# A minibinder for an AbiEi family antitoxin from Microbacterium

Target sequence: MASSVLHFAGDRLSEPELCAARIDGHVVALGEGYLAADAIESPALRAASLRPLLGADTAATHESAAWIHGAIESPPARHSVQRITTTRKRYRPADPRCRYRTMLLPDADLVRIAGAAVSSPTRTLIDLAREGCDPSIVRDILTLFPQALPEALARLEASVVPGKRAALRLLRA

Starting binder sequence: QSYLEWLAGMSKKERKEEALSVLNYDAEWLERQLRVPKSKNSPEKRQKKKEALKETKKLIKELENEQ

The predicted pose of the binder on its target:
Amino acid sequence: MASSVLHFAGDRLSEPELCAARIDGHVVALGEGYLAADAIESPALRAASLRPLLGADTAATHESAAWIHGAIESPPARHSVQRITTTRKRYRPADPRCRYRTMLLPDADLVRIAGAAVSSPTRTLIDLAREGCDPSIVRDILTLFPQALPEALARLEASVVPGKRAALRLLRA
Amino acid sequence: QSYLEWLAGMSKKERKEEALSVLNYDAEWLERQLRVPKSKNSPEKRQKKKEALKETKKLIKELENEQ
């Protein structure tokens, strides 16, 4: 099971013991945790590795969600976290290791993986396209989740949001 | 809260349901990965994913047979 192969400092091994295991090639770093070197980095393991950064009312979004879904190979330097909310409310960042965003993010736009909330592939594609992401990320997401394209286009066309025209241009290319 | 800490607060039944949820999600993801064009997925990576999918499905079956 995912829990049996993913370790955090202080769970079963101390930080020095995890570092020694990494040097010996038995584990590799994944997010805020470690996993056995022969394990496949699945969405469940990636999501579980980020749980220490996520609170009960936050979700991984943008590049972090794309990474969790397996669309990109490497995690972003700073993970993207967003509050799960249907109302606008002031939000102050609590953890400097994360990049925070304040957009509306209803439950309907989430999937839950290993108990962590992650923006769905369609919402992730919309969010990244609105920010003008590298076109290669769009292609990688659509390789795994081809249905995200018609869904994202329909939602963008029906909405009035910042970055709409840039996102449509990127997704229609 | 770490994933292990979160699991520790669950009943045995809830942990089984969580394990099945994770395994099913990973199995669906592995199937998607194997449908990616071969030009984007080396033969070695494809074989590792095939083996992982087979093991994942085996674990799902074993857990579903536990009552």
């Amino acid at each position: 099971m995912a829990s049996s192969v993913l370790h955090f400092a202080g769970d079963r091994l101390s930080e020095p013991e995890l570092c020694a295991a990494r040097i010996d090639g038995h584990v590799v770093a994944l997010g805020e945790g470690y996993l056995a070197a022969d394990a496949i980095e699945s969405p469940a393991l990636r999501a579980a590795s980020l749980r220490p950064l996520l609170g009960a009312d936050t979700a991984a979004t943008h590049e972090s969600a794309a990474w969790i879904h397996g669309a990109i190979e490497s995690p972003p330097a700073r993970h993207s976290v967003q509050r799960i909310t249907t109302t606008r409310k002031r939000y102050r960042p609590a953890d400097p290791r994360c990049r925070y965003r304040t957009m509306l993010l209803p439950d309907a736009d989430l999937v839950r993986i290993a108990g962590a909330a992650v923006s769905s592939p369609t919402r992730t594609l919309i969010d990244l396209a609105r920010e003008g992401c590298d076109p290669s990320i769009v292609r990688d997401i659509l390789t795994l989740f081809p249905q995200a394209l018609p869904e994202a286009l329909a939602r963008l066309e029906a909405s009035v949001v910042p970055g709409k025209r840039a996102a449509l241009r990127l997704l229609r290319a | 809260q770490s994933y292990l800490e979160w699991l520790a607060g669950m009943s045995k039944k809830e942990r089984k349901e969580e394990a099945l949820s994770v395994l099913n999600y990973d199995a669906e993801w592995l199937e998607r990965q194997l449908r990616v064009p071969k030009s984007k997925n080396s033969p070695e990576k494809r074989q590792k994913k095939k083996e992982a999918l087979k093991e994942t499905k085996k674990l799902i079956k074993e857990l579903e047979n536990e009552q």

The target is an AbiEi family antitoxin, or possibly one domain of it, from a type IV toxin-antitoxin system of an unclassified Microbacterium. The binder has 67 residues. All structures and changes in binding described here are computed, and none is measured.

The site combines helical surface with loops. In the starting design, Y3 and W6 of the binder's first helix rest against target R51 and A114. Along the second helix, binder V22 meets target A44 and A114, while binder Y25, D26 and W29 gather around target S42, P43 and A44. Further on, binder R32, Q33, V36 and K40 reach the target segment from T143 to F145. Mutations always refer to the binder, and each round starts from the best design so far, which is replaced only when a variant improves on it.

1. The S2F variant is predicted to be a far worse binder than the starting design. S2, in the loop before the first helix, only grazes target R51. Phenylalanine lies against that arginine, but the binder shifts and its Y3 loses contact with target A48. The ring may be accommodated at the expense of its neighbour's fit.

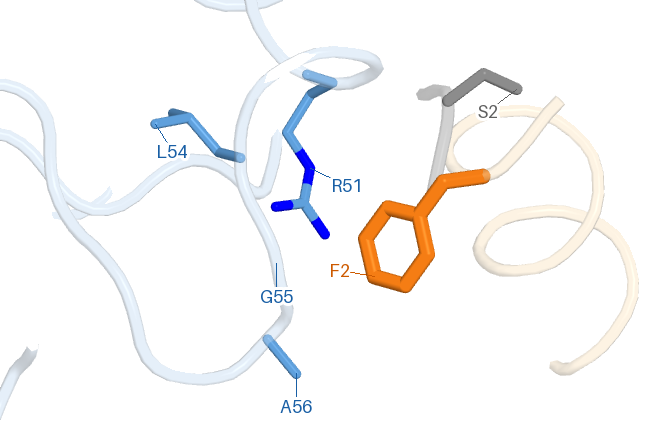
S2F near target R51 and L54, with the earlier binder superposed on the new pose, the old side chain in gray, the new in orange and target residues in blue. These views use one predicted model apiece and draw its polar contacts as dashes; the text goes by what most predictions agree on, which may be fewer bonds.

2. Consider E18Q with Y25L. Predicted affinity is greatly lowered. Both lie in the second helix, where E18 brushes target A114 and G115 and Y25 covers target P43 and I113. The variant cannot be placed reliably, so its contacts are unknown. Aromatic rings stack well on proline, and losing one is a plausible cost, but the effects of the mutations cannot be separated.

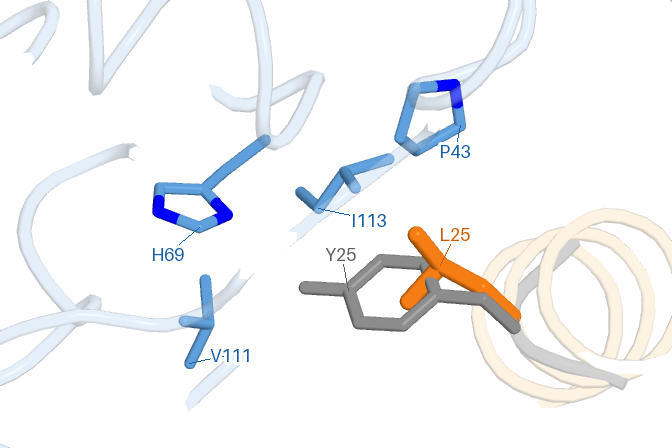
Y25L, superposed on the earlier design's pose, with target P43, H69, V111 and I113.

3. W29Y renders the binder less potent in predicted binding. In the second helix, W29 spans target I40, S42, P43 and G70 and hydrogen bonds to the backbone of target H69. Tyrosine keeps only the proline contact, and the hydrogen bonds from binder D26 and R32 to the target backbone also disappear. The smaller ring seems unable to cover the same surface.

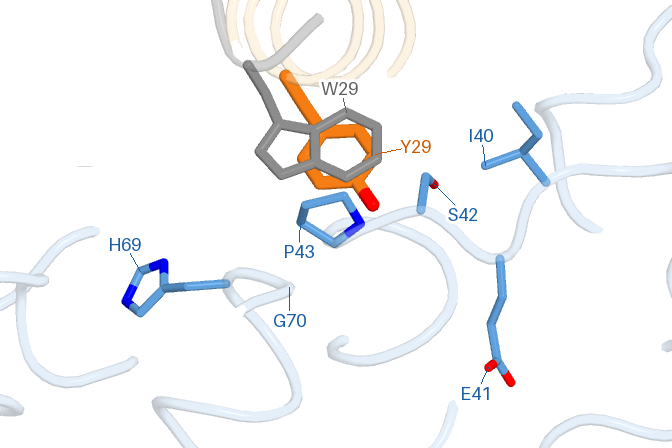
W29Y among target I40, S42, P43, H69 and G70.

4. The variant carrying Y3W and E5D shows sharply reduced binding in the prediction. In the first helix, Y3 fits against target A48, R51 and A114, whereas E5 has no lasting partner. No dependable bound arrangement emerges for the variant. Tryptophan may be too bulky here, and aspartate is a poorer helix former than glutamate, so either could contribute.

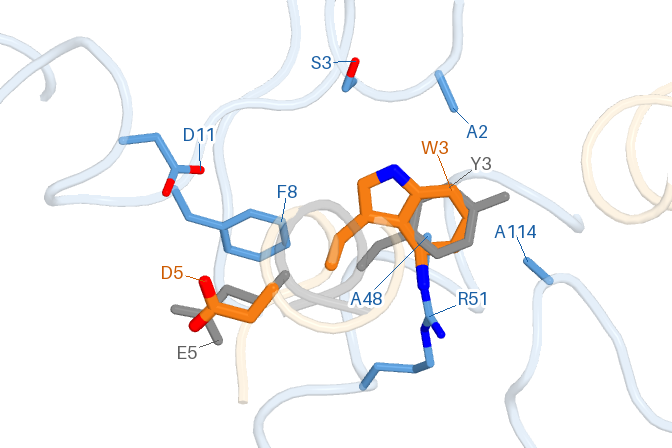
Y3W and E5D with target F8, D11, A48, R51 and A114.

5. S2T with L4N: a predicted improvement in binding. Previously, S2 only skimmed target R51 and L4, in the first helix, had no consistent contact. Now T2 and N4 both lean on target F8, and N4 hydrogen bonds to target D11 and the backbone of target L6. An amide can donate and accept hydrogen bonds, which probably suits this exposed loop, although the round does not isolate either mutation. Both are carried forward.

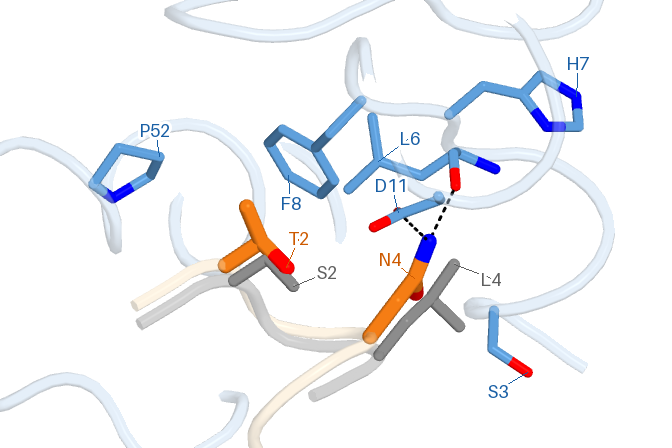
S2T and L4N beside target L6, F8 and D11.

6. The N4D variant is expected to be a worse binder than the best design so far. Aspartate gives up the asparagine's contacts with target L6, F8 and D11 and settles against target S3, while binder Y3 loses its own contact with target F8. The side chains are similar in shape, so the likely causes are the missing hydrogen bond donor and a negative charge close to target D11.

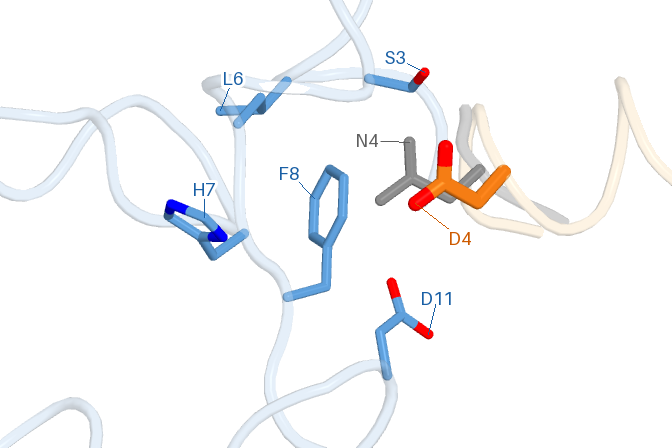
N4D with target S3, L6, F8 and D11.

7. Consider Y3I with W29F. Modelled affinity falls far below that of the best design so far. Y3 has been touching target F8, A48, R51 and A114, and W29 covering target S42, P43 and G70 while bonding to the backbone of target H69. The variant has no trustworthy placement. Isoleucine lacks a flat ring and phenylalanine lacks the indole's breadth and NH, so either helix may have lost an anchor.

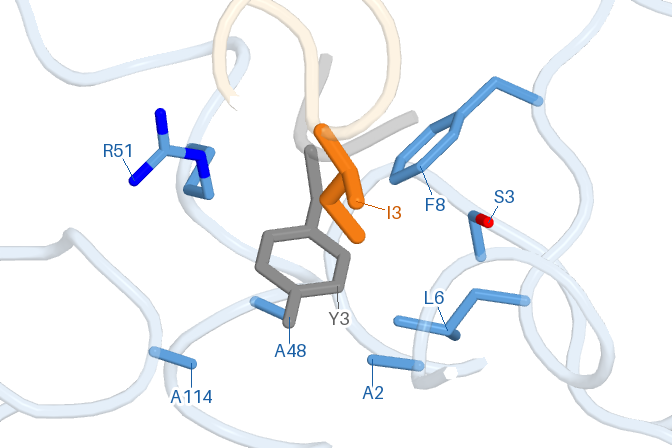
Y3I amid target F8, A48, R51 and A114.

8. Y25W leaves the binder about as potent in predicted binding. Tyrosine contacts target P43 and I113 and hydrogen bonds to target H69; tryptophan lies on target V111 and I113 and bonds to the backbone of target R112. Binder N4 gains a contact with target S3, but binder V22 and D26 lose some of theirs. Gains and losses appear to cancel, and Y25 is retained.

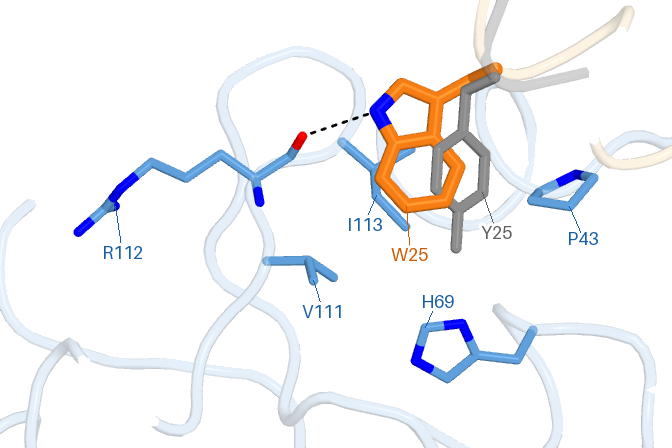
Y25W with target P43, H69, V111, R112 and I113.

9. The variant carrying E5R and R32F shows much weaker computed binding. Unlike the unengaged E5, R5 forms a salt bridge with target D11 and a hydrogen bond to the backbone of target G10. In the second helix, F32 touches target L144 but lacks the arginine's bond to that residue's backbone and its contact with target F145. Binder Q33 also parts from target L144. These losses may outweigh the new salt bridge, though neither mutation is tested alone.

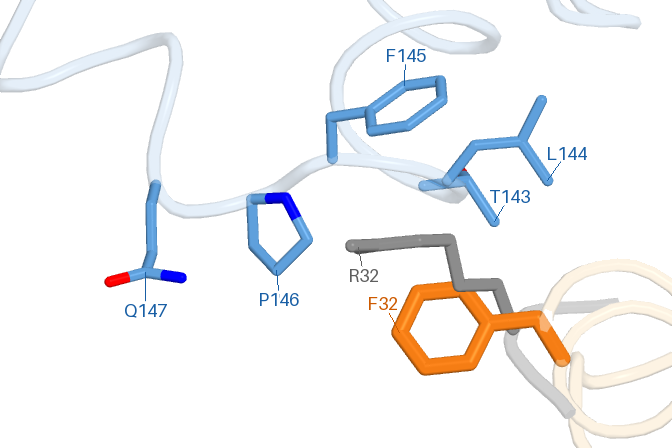
R32F beside target T143, L144 and F145.

10. V22S: a probable improvement, as predicted against the best design so far. Valine, in the second helix, sits against target A44 and A114, which serine scarcely reaches. Elsewhere, binder D26 gains packing against target A44, and binder Y3 against target A2. A smaller residue may let the surrounding interface settle closer, since its own contacts do not explain the gain. S22 is carried forward with T2 and N4.

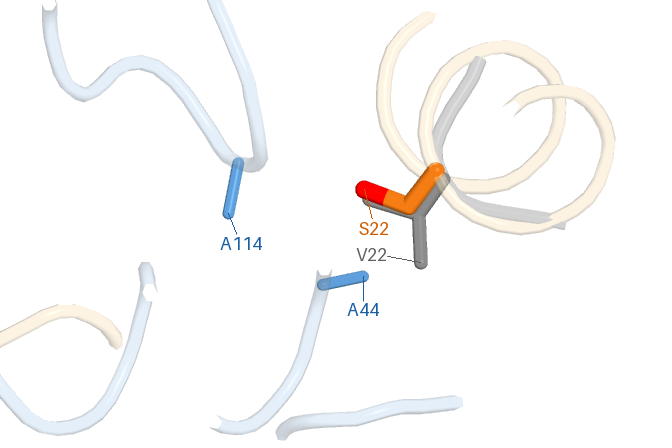
V22S opposite target A44 and A114.

11. With E18K and D26W, the variant is predicted to be a far worse binder. E18 has been resting on target A114, while D26, also in the second helix, fits against target S42 and A44, hydrogen bonding to the serine and to the alanine's backbone. The variant's position on the target is uncertain. Tryptophan cannot accept hydrogen bonds as a carboxylate does, a likely cost, but the charge reversal at binder position 18 may also matter.

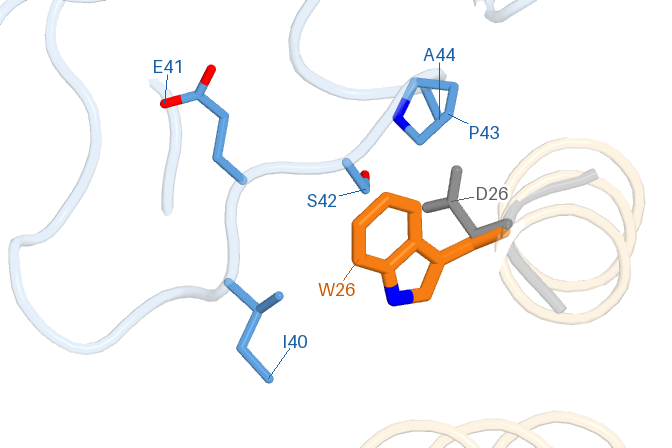
D26W, superposed on the earlier design's pose, with target S42, P43 and A44.

12. Consider E5Y. Predicted affinity drops steeply. E5 now lies near the like charge of target D11, so replacing it might seem helpful, yet tyrosine finds no stable partner and the binder moves. Binder E18 and S22 gain hydrogen bonds to the backbone of target G115 and A114, but binder T2, Y3 and N4 lose contacts with target F8, A2 and L6, respectively. That loosening may account for the result; the contacts do not show why tyrosine provokes it.

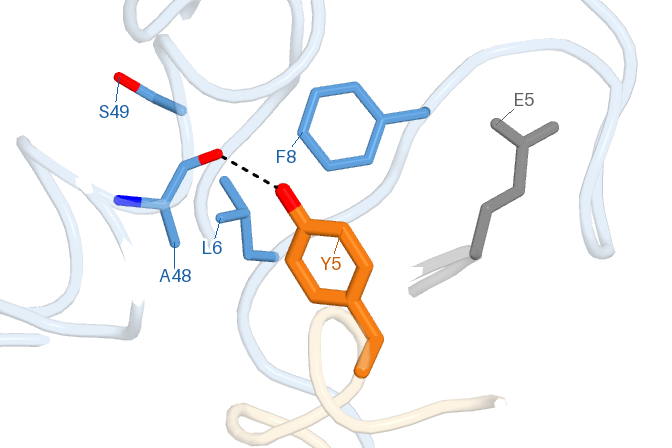
E5Y, with the earlier binder superposed on the new pose, and target L6, F8, A48 and S49.

13. N4L with S22V renders the binder far less potent in modelled binding. Both restore starting residues. L4 makes none of the asparagine's contacts with target L6, F8 and D11. V22 again meets target A44 and A114, while binder D26 loses its packing on target A44. Only T2 now differs from the start, which suggests that it cannot sustain the earlier gains alone.

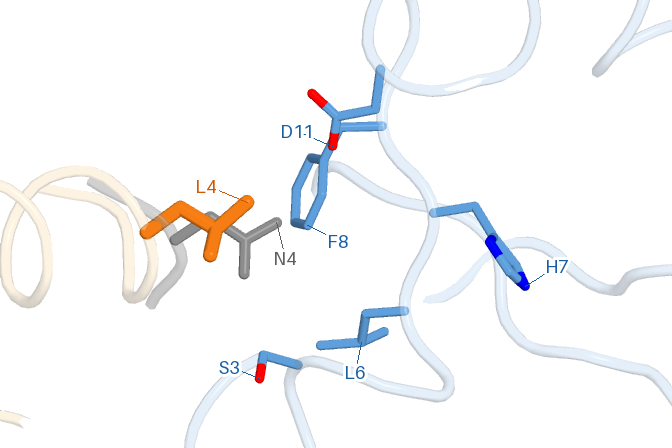
N4L beside target L6, F8 and D11.

14. The variant carrying D26S and R32T shows greatly reduced predicted binding. S26 hardly reaches target S42 and A44, and the aspartate's hydrogen bonds are gone. T32 keeps the arginine's contact with target L144 but not with target F145. Binder Q33 leaves target L144, and binder K40 trades its bond to target T143 for a salt bridge with target D140. Both replacements may be too short, though their shares of the loss are unknown.

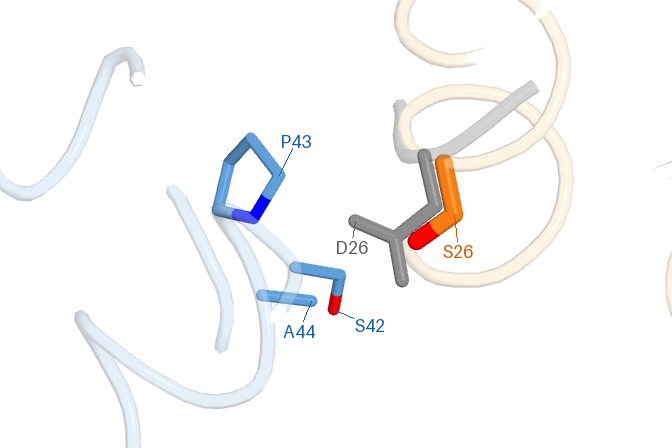
D26S facing target S42, P43 and A44.

15. N4D, now in the presence of S22: a predicted impairment. Aspartate again exchanges the amide's contacts for one with target S3 and sits near target D11, and binder Y3 again loses target F8. This time D4 also forms a salt bridge with target R12, which apparently does not compensate.

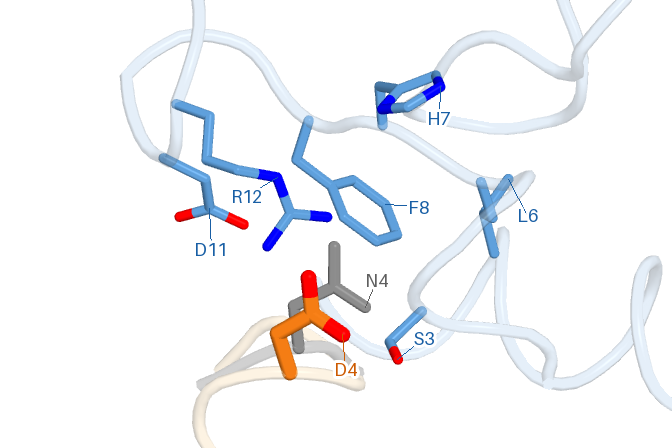
N4D with target S3, F8, D11 and R12.

16. With D26M and K40R, the variant is computed to be a far worse binder than the best design so far. Methionine touches target S42 but makes none of the aspartate's hydrogen bonds. In the loop after the second helix, R40 loses the lysine's bond to target T143 and pairs with target D140, while lying against the like charge of target R139. Binder N4, E18 and Y25 lose contacts too. Either mutation could be responsible.

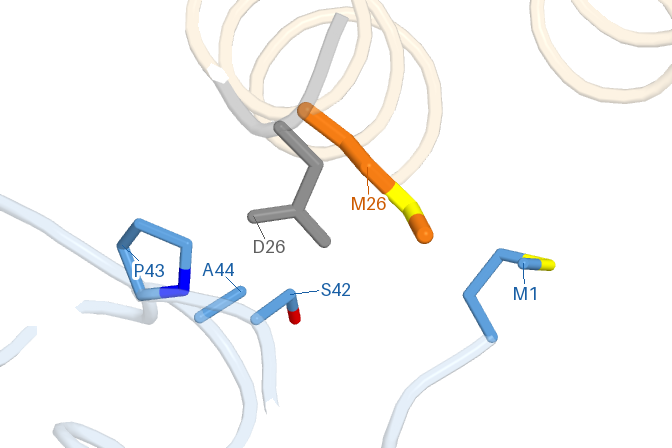
D26M near target M1, S42, P43 and A44.

17. Consider D26F. Expected affinity is greatly lowered. Phenylalanine rests on target S42 without the hydrogen bonds to target S42 and A44. The binder shifts, and its E18, Y25 and W29 lose contacts with target A114, H69 and G70, respectively. This single mutation supports what the paired ones suggest: a compact carboxylate suits the start of this target helix, where backbone NH groups are typically free to donate hydrogen bonds.

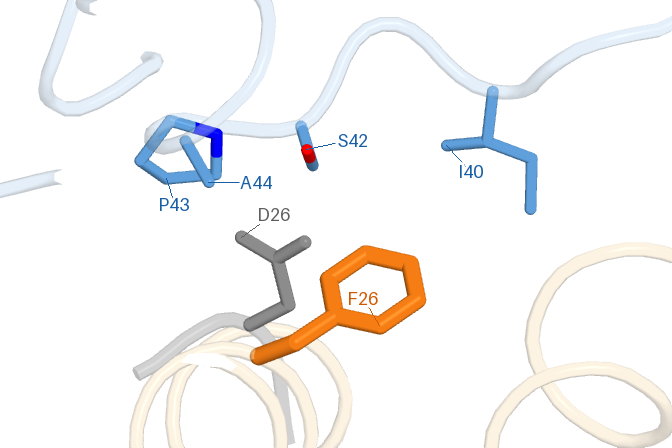
D26F with target I40, S42, P43 and A44.

The best design overall is that of round 10. It carries S2T, L4N and V22S and is predicted to bind far better than the starting design, with a confidently modelled interface.

Final binder sequence: QTYNEWLAGMSKKERKEEALSSLNYDAEWLERQLRVPKSKNSPEKRQKKKEALKETKKLIKELENEQ

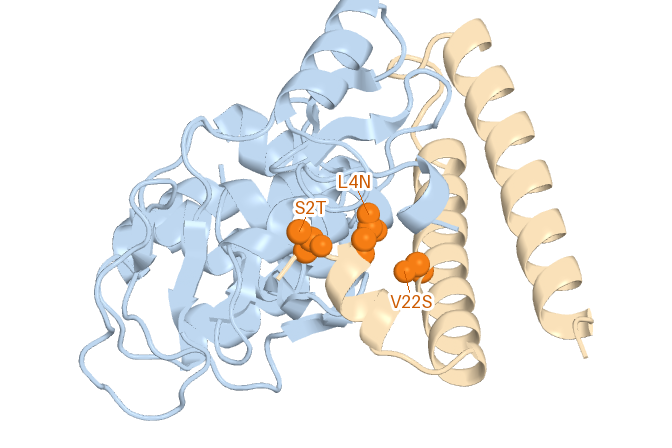
The final complex, with the target in pale blue, the binder in pale orange and the side chains introduced by S2T, L4N and V22S as orange spheres.

The predictions favor an interface of aromatic side chains combined with short polar ones. Binder Y3 and W6 cover the surface around target R51 and A114, although W6 is never varied. Binder Y25 and W29 flank target P43; position 25 tolerates tryptophan, and position 29 prefers it to tyrosine. Between them, binder D26 hydrogen bonds to target S42 and A44, and every variant that replaces it fares far worse.

At the target loop bearing L6, F8 and D11, the predictions favor a neutral amide at binder position 4, accompanied by threonine at position 2. At binder position 22 they prefer small serine to valine. Binder R32, Q33, V36 and K40 hold the edge at target T143 to F145, though the case for keeping R32 and K40 rests on paired mutations. The changes to avoid in the binder are a negative charge at position 4, a smaller ring at 29, loss of the carboxylate at 26, and phenylalanine at 2 or tyrosine at 5, both of which displace it in the models.